# Substitutions in a nanobody designed against a DUF4258 domain-containing protein

Target, DUF4258 domain-containing protein: MRFTKHAEDKLKLLKEHGFNIPENFVEEVVRSPDFITYEKYGRKAAYRRLDDRLALRVIYEEVGNEIVVVTVMVVRRARYEKNSVR

Starting nanobody, numbered sequentially along its chain: QVQLQESGGGLVQPGGSLRLSCAASGFNVNTYTMGWFRQAPGKEREFVAASSYVGGSTNYADSVKGRFTISTDNAKNTVYLQMNSLNSGDTAVYYCAASRTATARLRSPSEYDYWGQGTQVTVSS

In silico complex, binder last:
């Protein structure tokens, strides 16, 4: 599993805003998510709860046998939990 | 298979110290919130301490703050609870627990997904 430069830059930005998210946590989110959505261009979004209000959203794609993390962001759980009730 | 195994419990005099260990397998302790709980006879399981590598944060129950320290050794995949200045109120079975939720602010047992078998700590004169 590898990270794009954009994903690495997003992790630095999150850290500057108080979210110290190591790359191995991002890898765990992709391997064992709370919820997955399907995104544009064949990408997937993996979600993992951070606390009672927030989750990490990891956009990734599968290129052959490799997973590439495209970007990461912090989102409110209420958005994805509505979509996961099926 | 996820497993948590506590060790290091025993009999100690008031004012003494113990270090509890929790060896984890089936996951990496540096990707989960790790917590310690305790249960005295006839009481409900209560929060003691938690550590989350996200934000590098820790959280302690008020009754143990300043006396207990949670820490991790990632190379051994092990979580510790250093307990100092022990008193009779600290007598309990101590449980290690792990949560997929990244924050150390998790104080409820229902927030934790995996549990160890427990180790007895007895503080008596």
């Amino acid at each position: 599993m590898r990270f794009t430069k954009h994903a690495e830059d997003k992790l630095k930005l999150l850290k500057e805003h108080g979210f110290n998210i190591p790359e191995n946590f991002v890898e765990e989110v992709v391997r064992s998510p709370d919820f997955i959505t399907y995104e544009k261009y064949g990408r997937k979004a993996a979600y993992r709860r951070l606390d009672d209000r927030l989750a990490l959203r990891v956009i990734y794609e599968e290129v052959g046998n490799e997973i590439v993390v495209v970007t990461v962001m912090v989102v409110r759980r209420a958005r994805y939990e509505k979509n996961s009730v099926r | 298979q996820v497993q948590l195994q506590e060790s290091g419990g025993g009999l100690v005099q008031p004012g003494g110290s113990l270090r509890l260990s929790c060896a984890a397998s089936g996951f990496n302790v540096n990707t989960y919130t790790m917590g310690w709980f305790r249960q005295a006879p006839g009481k409900e399981r209560e929060f003691v301490a938690a550590s989350s590598y996200v934000g590098g944060s820790t959280n302690y129950a008020d009754s143990v703050k300043g006396r207990f320290t949670i820490s991790t050794d990632n190379a051994k995949n092990t979580v510790y609870l250093q307990m100092n200045s022990l008193n009779s109120g600290d007598t309990a079975v101590y449980y290690c627990a792990a949560s997929r939720t990244a924050t150390a602010r998790l104080r409820s047992p229902s927030e934790y997904d995996y549990w160890g078998q427990g180790t007895q700590v007895t503080v008596s004169s």

All structures and binding outcomes here are predictions drawn from modelled interfaces, not measurements.

## A102F and D113F

The first candidate changes A to F at position 102 and D to F at position 113, both in the nanobody's CDR3. The modelled interface deteriorates. Neither this candidate nor the starting design has a reliable placement on the target, so contacts offer no explanation. The starting design remains the baseline.

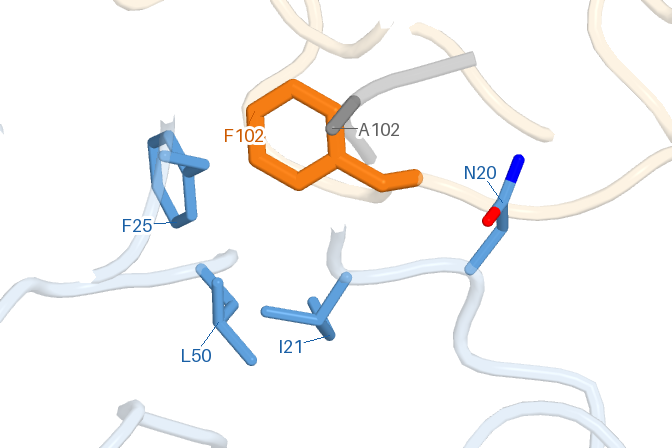
A102F near target N20, I21, F25 and L50, with the old binder overlaid on the new pose (old side chain gray, new orange, target residues blue). Each close-up shows one of several predicted models, with close polar atoms joined by dashes; some don't hold up in repeat predictions, and the text doesn't count them.

## T31V and A102P

With T to V at position 31 in CDR1 and A to P at position 102, the modelled interface improves. A defined pose emerges, with V31 against target N24, F25 and E28, and P102 against target F25 and L50. Both nonpolar side chains plausibly suit the surface around F25, and proline may also stiffen CDR3. The pair enters the baseline, their separate contributions unknown.

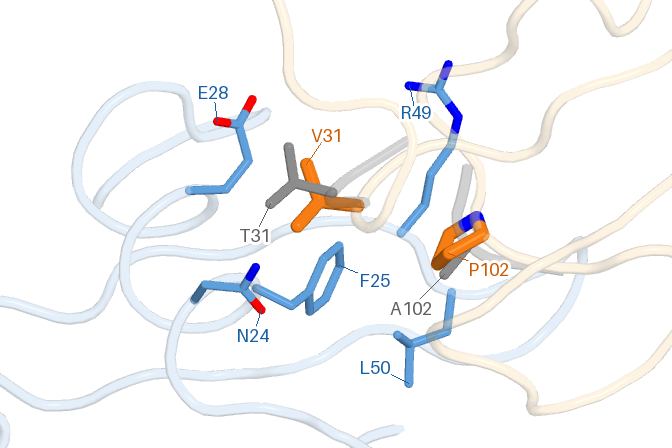
T31V and A102P with target N24, F25, E28, R49 and L50.

## Y32F and T103N

Changing Y to F at position 32 in CDR1 and T to N at position 103 in CDR3 makes the modelled interface deteriorate. F32 lies against target E28 but lacks the hydroxyl for the hydrogen bond Y32 makes there. N103 only grazes target L50 and D51, whereas T103 rests against D51. Either loss could matter, and neither substitution is kept.

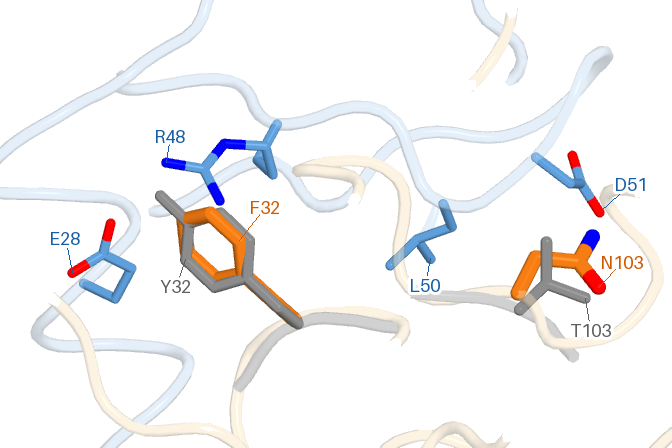
Y32F and T103N with target E28, R48, L50 and D51.

## Y32D and R100K

This candidate combines Y to D at position 32 with R to K at position 100 in CDR3. The modelled interface deteriorates sharply, leaving no dependable pose. In the baseline, R100 forms a salt bridge with target D34 and hydrogen-bonds to S32 and R48, despite the nearby positive charges of R48 and R49. Lysine keeps the charge but may not reproduce that network, while D32 would put an acid near target E28. The baseline stands.

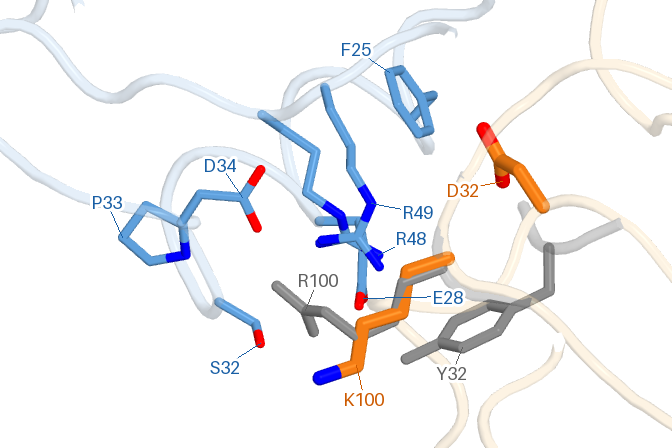
R100K and Y32D overlaid on the earlier pose, with target F25, E28, S32, P33, D34, R48 and R49.

## V54L and R100E

V to L at position 54 in CDR2, together with R to E at position 100, also brings a large deterioration in the modelled interface. No credible pose survives. Glutamate would turn the salt bridge with target D34 into repulsion, and leucine may fit poorly where V54 meets target P22 and F25. Both substitutions are discarded.

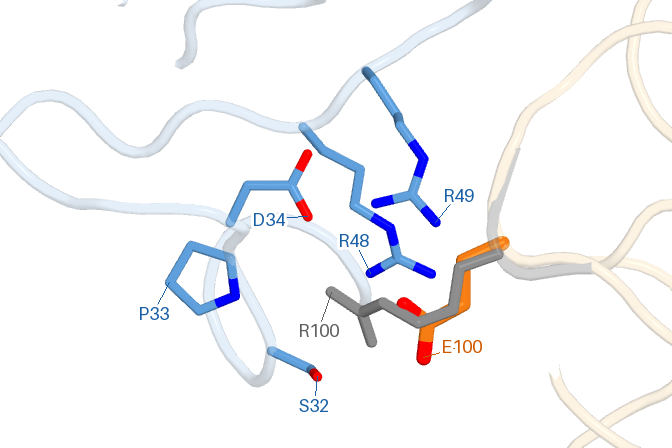
R100E overlaid on the earlier pose, with target S32, P33, D34, R48 and R49.

## V54H and D113W

Here the substitutions are V to H at position 54 and D to W at position 113. The modelled interface deteriorates severely, and the placement becomes uncertain. Histidine brings a larger, polar ring to the nonpolar patch at target P22 and F25, and tryptophan cannot replace the salt bridge from D113 to target R49. Either could be responsible; the baseline is unchanged.

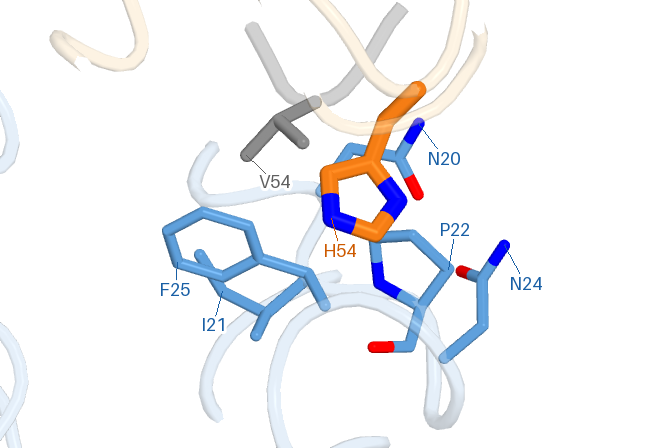
V54H overlaid on the earlier pose, with target N20, I21, P22, N24 and F25.

## G55F

A single substitution, G to F at position 55 in CDR2, improves the modelled interface. Glycine only brushes target N20, whereas the new ring settles against target F19, L50 and D51, probably covering nonpolar surface that was left bare. Binder Y32 also gains packing against target E28. These gains apparently outweigh the loss of a hydrogen bond from binder N30 to target N24 and some packing by V31 and R100. F55 joins the baseline.

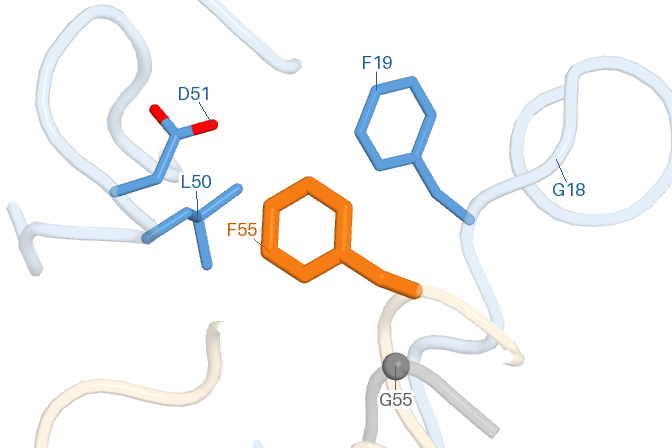
G55F with target G18, F19, L50 and D51.

## V54I and G56R

After V to I at position 54 and G to R at position 56, both in CDR2, the modelled interface improves again. I54 behaves like valine, touching target F25 and sharing a main-chain hydrogen bond with N20. Where G56 hardly reaches N20, R56 extends along target K15, G18 and N20, hydrogen-bonding to N20 and the K15 backbone. The new contacts suggest that arginine matters more, although it is not tested alone. Both are carried forward.

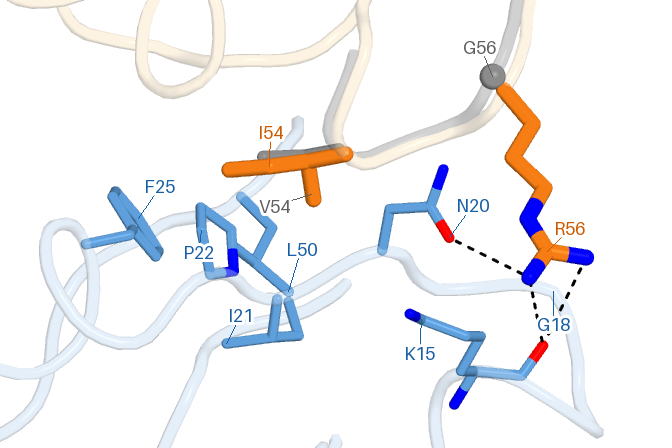
V54I and G56R with target K15, G18, N20, I21, P22, F25 and L50.

## I54N and R56E

The next candidate has I to N at position 54 and R to E at position 56. Its modelled interface deteriorates markedly, with no trustworthy pose. Asparagine would place a polar amide against target F25. Glutamate might seem a match for target K15, but R56 bonds to that residue's backbone, and a carboxylate cannot donate such a hydrogen bond. I54 and R56 stay.

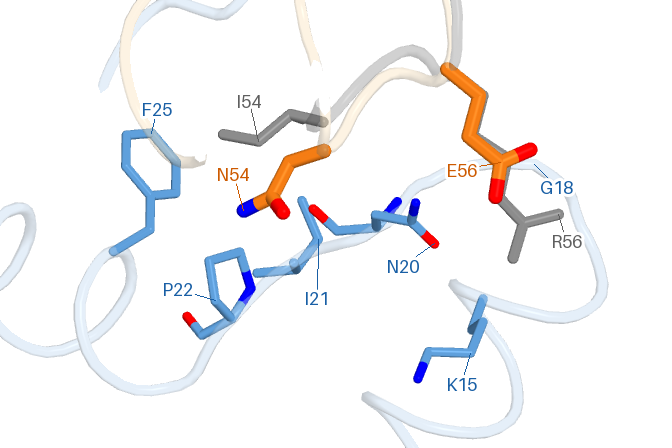
I54N and R56E overlaid on the earlier pose, with target K15, G18, N20, I21, P22 and F25.

## V31Y

With V to Y at position 31 alone, the modelled interface deteriorates. Y31 keeps valine's contacts with target N24 and F25, reaches E28, and adds hydrogen bonds to N24 and, through a backbone group, R48. However, binder Y32 loses its hold on E28, binder Y53 trades its backbone hydrogen bond to target N20 for a side-chain one, and R56 sits near the like charge of K15. These shifts may offset the local gains. V31 is retained.

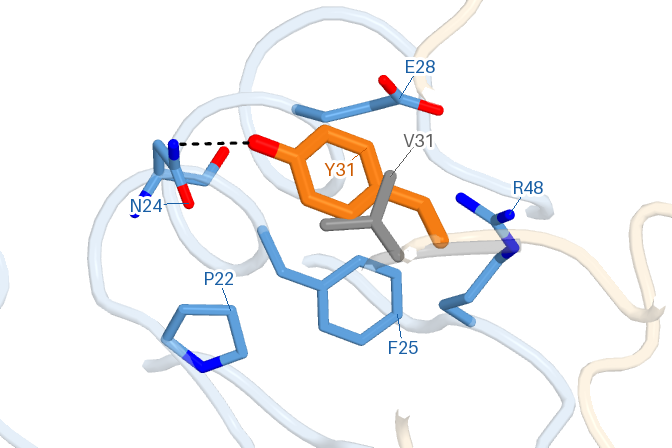
V31Y with target P22, N24, F25, E28 and R48.

## F55N and R105T

Pairing F to N at position 55 with R to T at position 105 in CDR3 causes a steep deterioration in the modelled interface. Neither new residue keeps a stable contact. F55's packing on target F19, L50 and D51 disappears, as do R105's salt bridges with D51 and D52. Binder R56 and T103 also lose hydrogen bonds to the target backbone. Gains at binder R100 and T101 apparently cannot compensate, and the baseline holds.

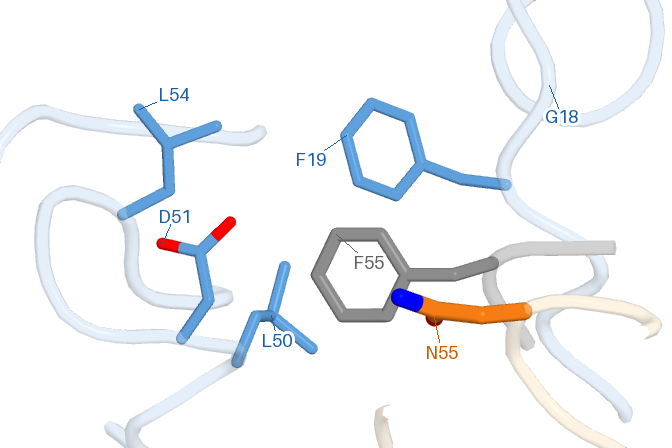
F55N with target G18, F19, L50, D51 and L54.

## V31L and R105Y

The modelled interface deteriorates with V to L at position 31 and R to Y at position 105. L31 adds target E28 to valine's contacts, but uncharged Y105 finds no lasting partner in place of the salt bridges to D51 and D52. Binder Y53 also loses its contacts with target N20 and P22. These losses plausibly outweigh added bonds at R100, and the pair is dropped.

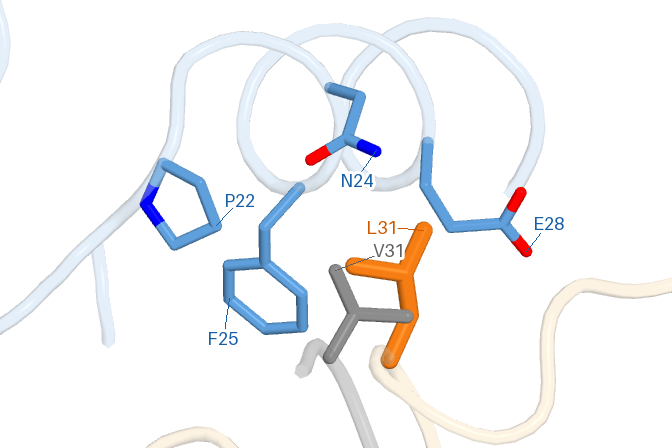
V31L with target P22, N24, F25 and E28.

## N28S and T103Q

N to S at position 28 in CDR1 and T to Q at position 103 together make the modelled interface deteriorate. S28 hydrogen-bonds to target N24, which asparagine scarcely touches. Q103 stays against target D51 and bonds to the D52 backbone, but gives up T103's main-chain hydrogen bond with L50. R105 also loses its salt bridges, suggesting that the longer side chain disturbs this part of CDR3. Neither substitution is adopted.

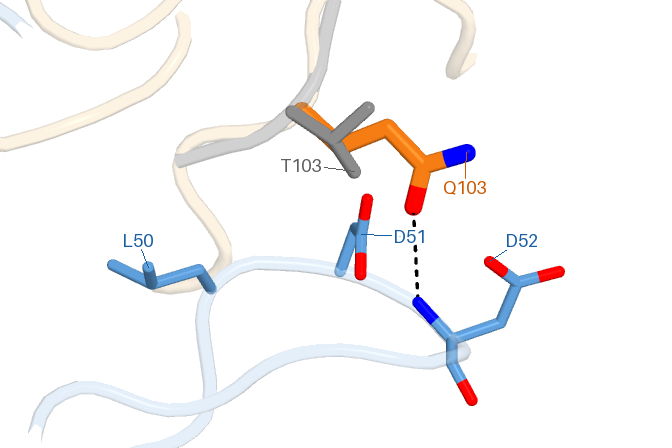
T103Q with target L50, D51 and D52.

## F55K and P102V

This candidate carries F to K at position 55 and P to V at position 102, and its modelled interface deteriorates. K55 touches target F19 but loses the ring's contacts with L50 and D51, forming no salt bridge with the latter. V102 stays against L50 and adds a main-chain hydrogen bond to it. Binder V31 and Y32 lose contacts, while Y53 and R100 gain some. Reduced packing is a plausible cause, and the baseline keeps F55 and P102.

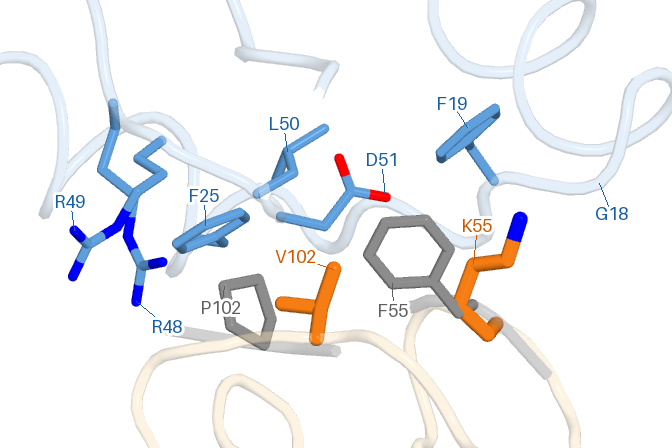
F55K and P102V with target G18, F19, F25, R48, R49, L50 and D51.

## Y32L and Y53F

With Y to L at position 32 and Y to F at position 53 in CDR2, the modelled interface deteriorates greatly. L32 no longer engages target E28. F53 still lies against target N20 and P22 but lacks Y53's backbone hydrogen bond to N20. R56's bond to N20 and R105's salt bridges vanish too, suggesting a disturbance across all the binding loops. Both tyrosines are kept.

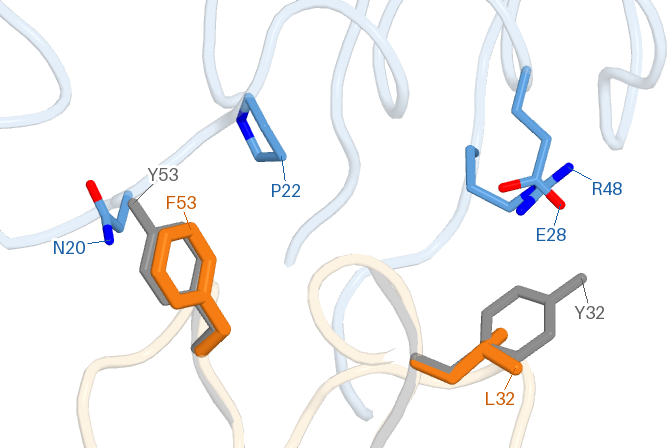
Y53F and Y32L with target N20, P22, E28 and R48.

## V31F and I54V

Combining V to F at position 31 with I to V at position 54 improves the modelled interface. F31 extends valine's packing on target N24 and F25 to E28 and gains a backbone hydrogen bond with R48, while V54 preserves isoleucine's contacts. R100 gains interactions with target S32, D34 and R48, although Y32 releases E28 and T101 loses a hydrogen bond to R49. Unlike the Y31 candidate, this one retains Y53's backbone bond to N20, which may help; the accompanying V54 prevents crediting F31 alone. Both substitutions are adopted.

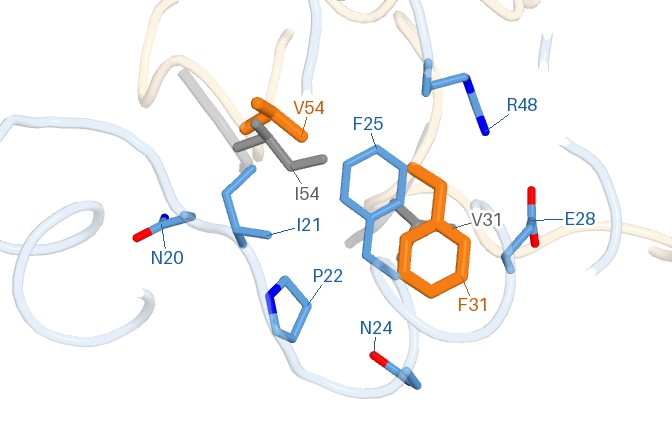
I54V and V31F with target N20, I21, P22, N24, F25, E28 and R48.

## Final design and target preferences

That last candidate is the best overall, with a confidently modelled interface far better than the start's. It differs from the starting nanobody by F31, F55, R56 and P102.

Final sequence: QVQLQESGGGLVQPGGSLRLSCAASGFNVNFYTMGWFRQAPGKEREFVAASSYVFRSTNYADSVKGRFTISTDNAKNTVYLQMNSLNSGDTAVYYCAASRTPTARLRSPSEYDYWGQGTQVTVSS

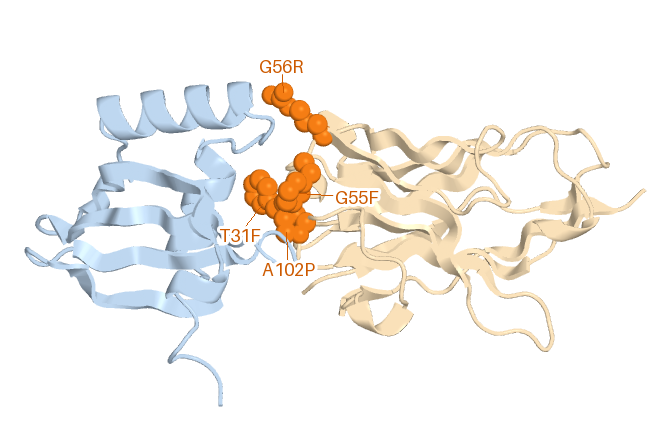
The final complex, with the target pale blue, the binder pale orange and side chains that differ from the start as orange spheres.

The predictions favor nonpolar side chains around target F19, F25 and L50: phenylalanine at binder positions 31 and 55, valine or isoleucine at 54, and proline at 102. F55 has the clearest support, having improved the modelled interface on its own.

Around this core, they favor arginine at 56 for target N20 and the K15 backbone, at 100 for S32 and D34, and at 105 for the acidic D51 and D52 loop. Binder Y53 and V54 make backbone hydrogen bonds with target N20, and T103 with L50. Tyrosine remains the preferred residue at 32, although its contact with target E28 is absent from the final model.

The predictions disfavor acids at 32, 56 and 100, polar residues at 54 and 55, amides at 103, tyrosine at 31, and replacing R100 or R105. Most of these were tested in pairs, so individual effects remain uncertain. An added hydrogen bond is not enough for a predicted gain when neighboring contacts are lost.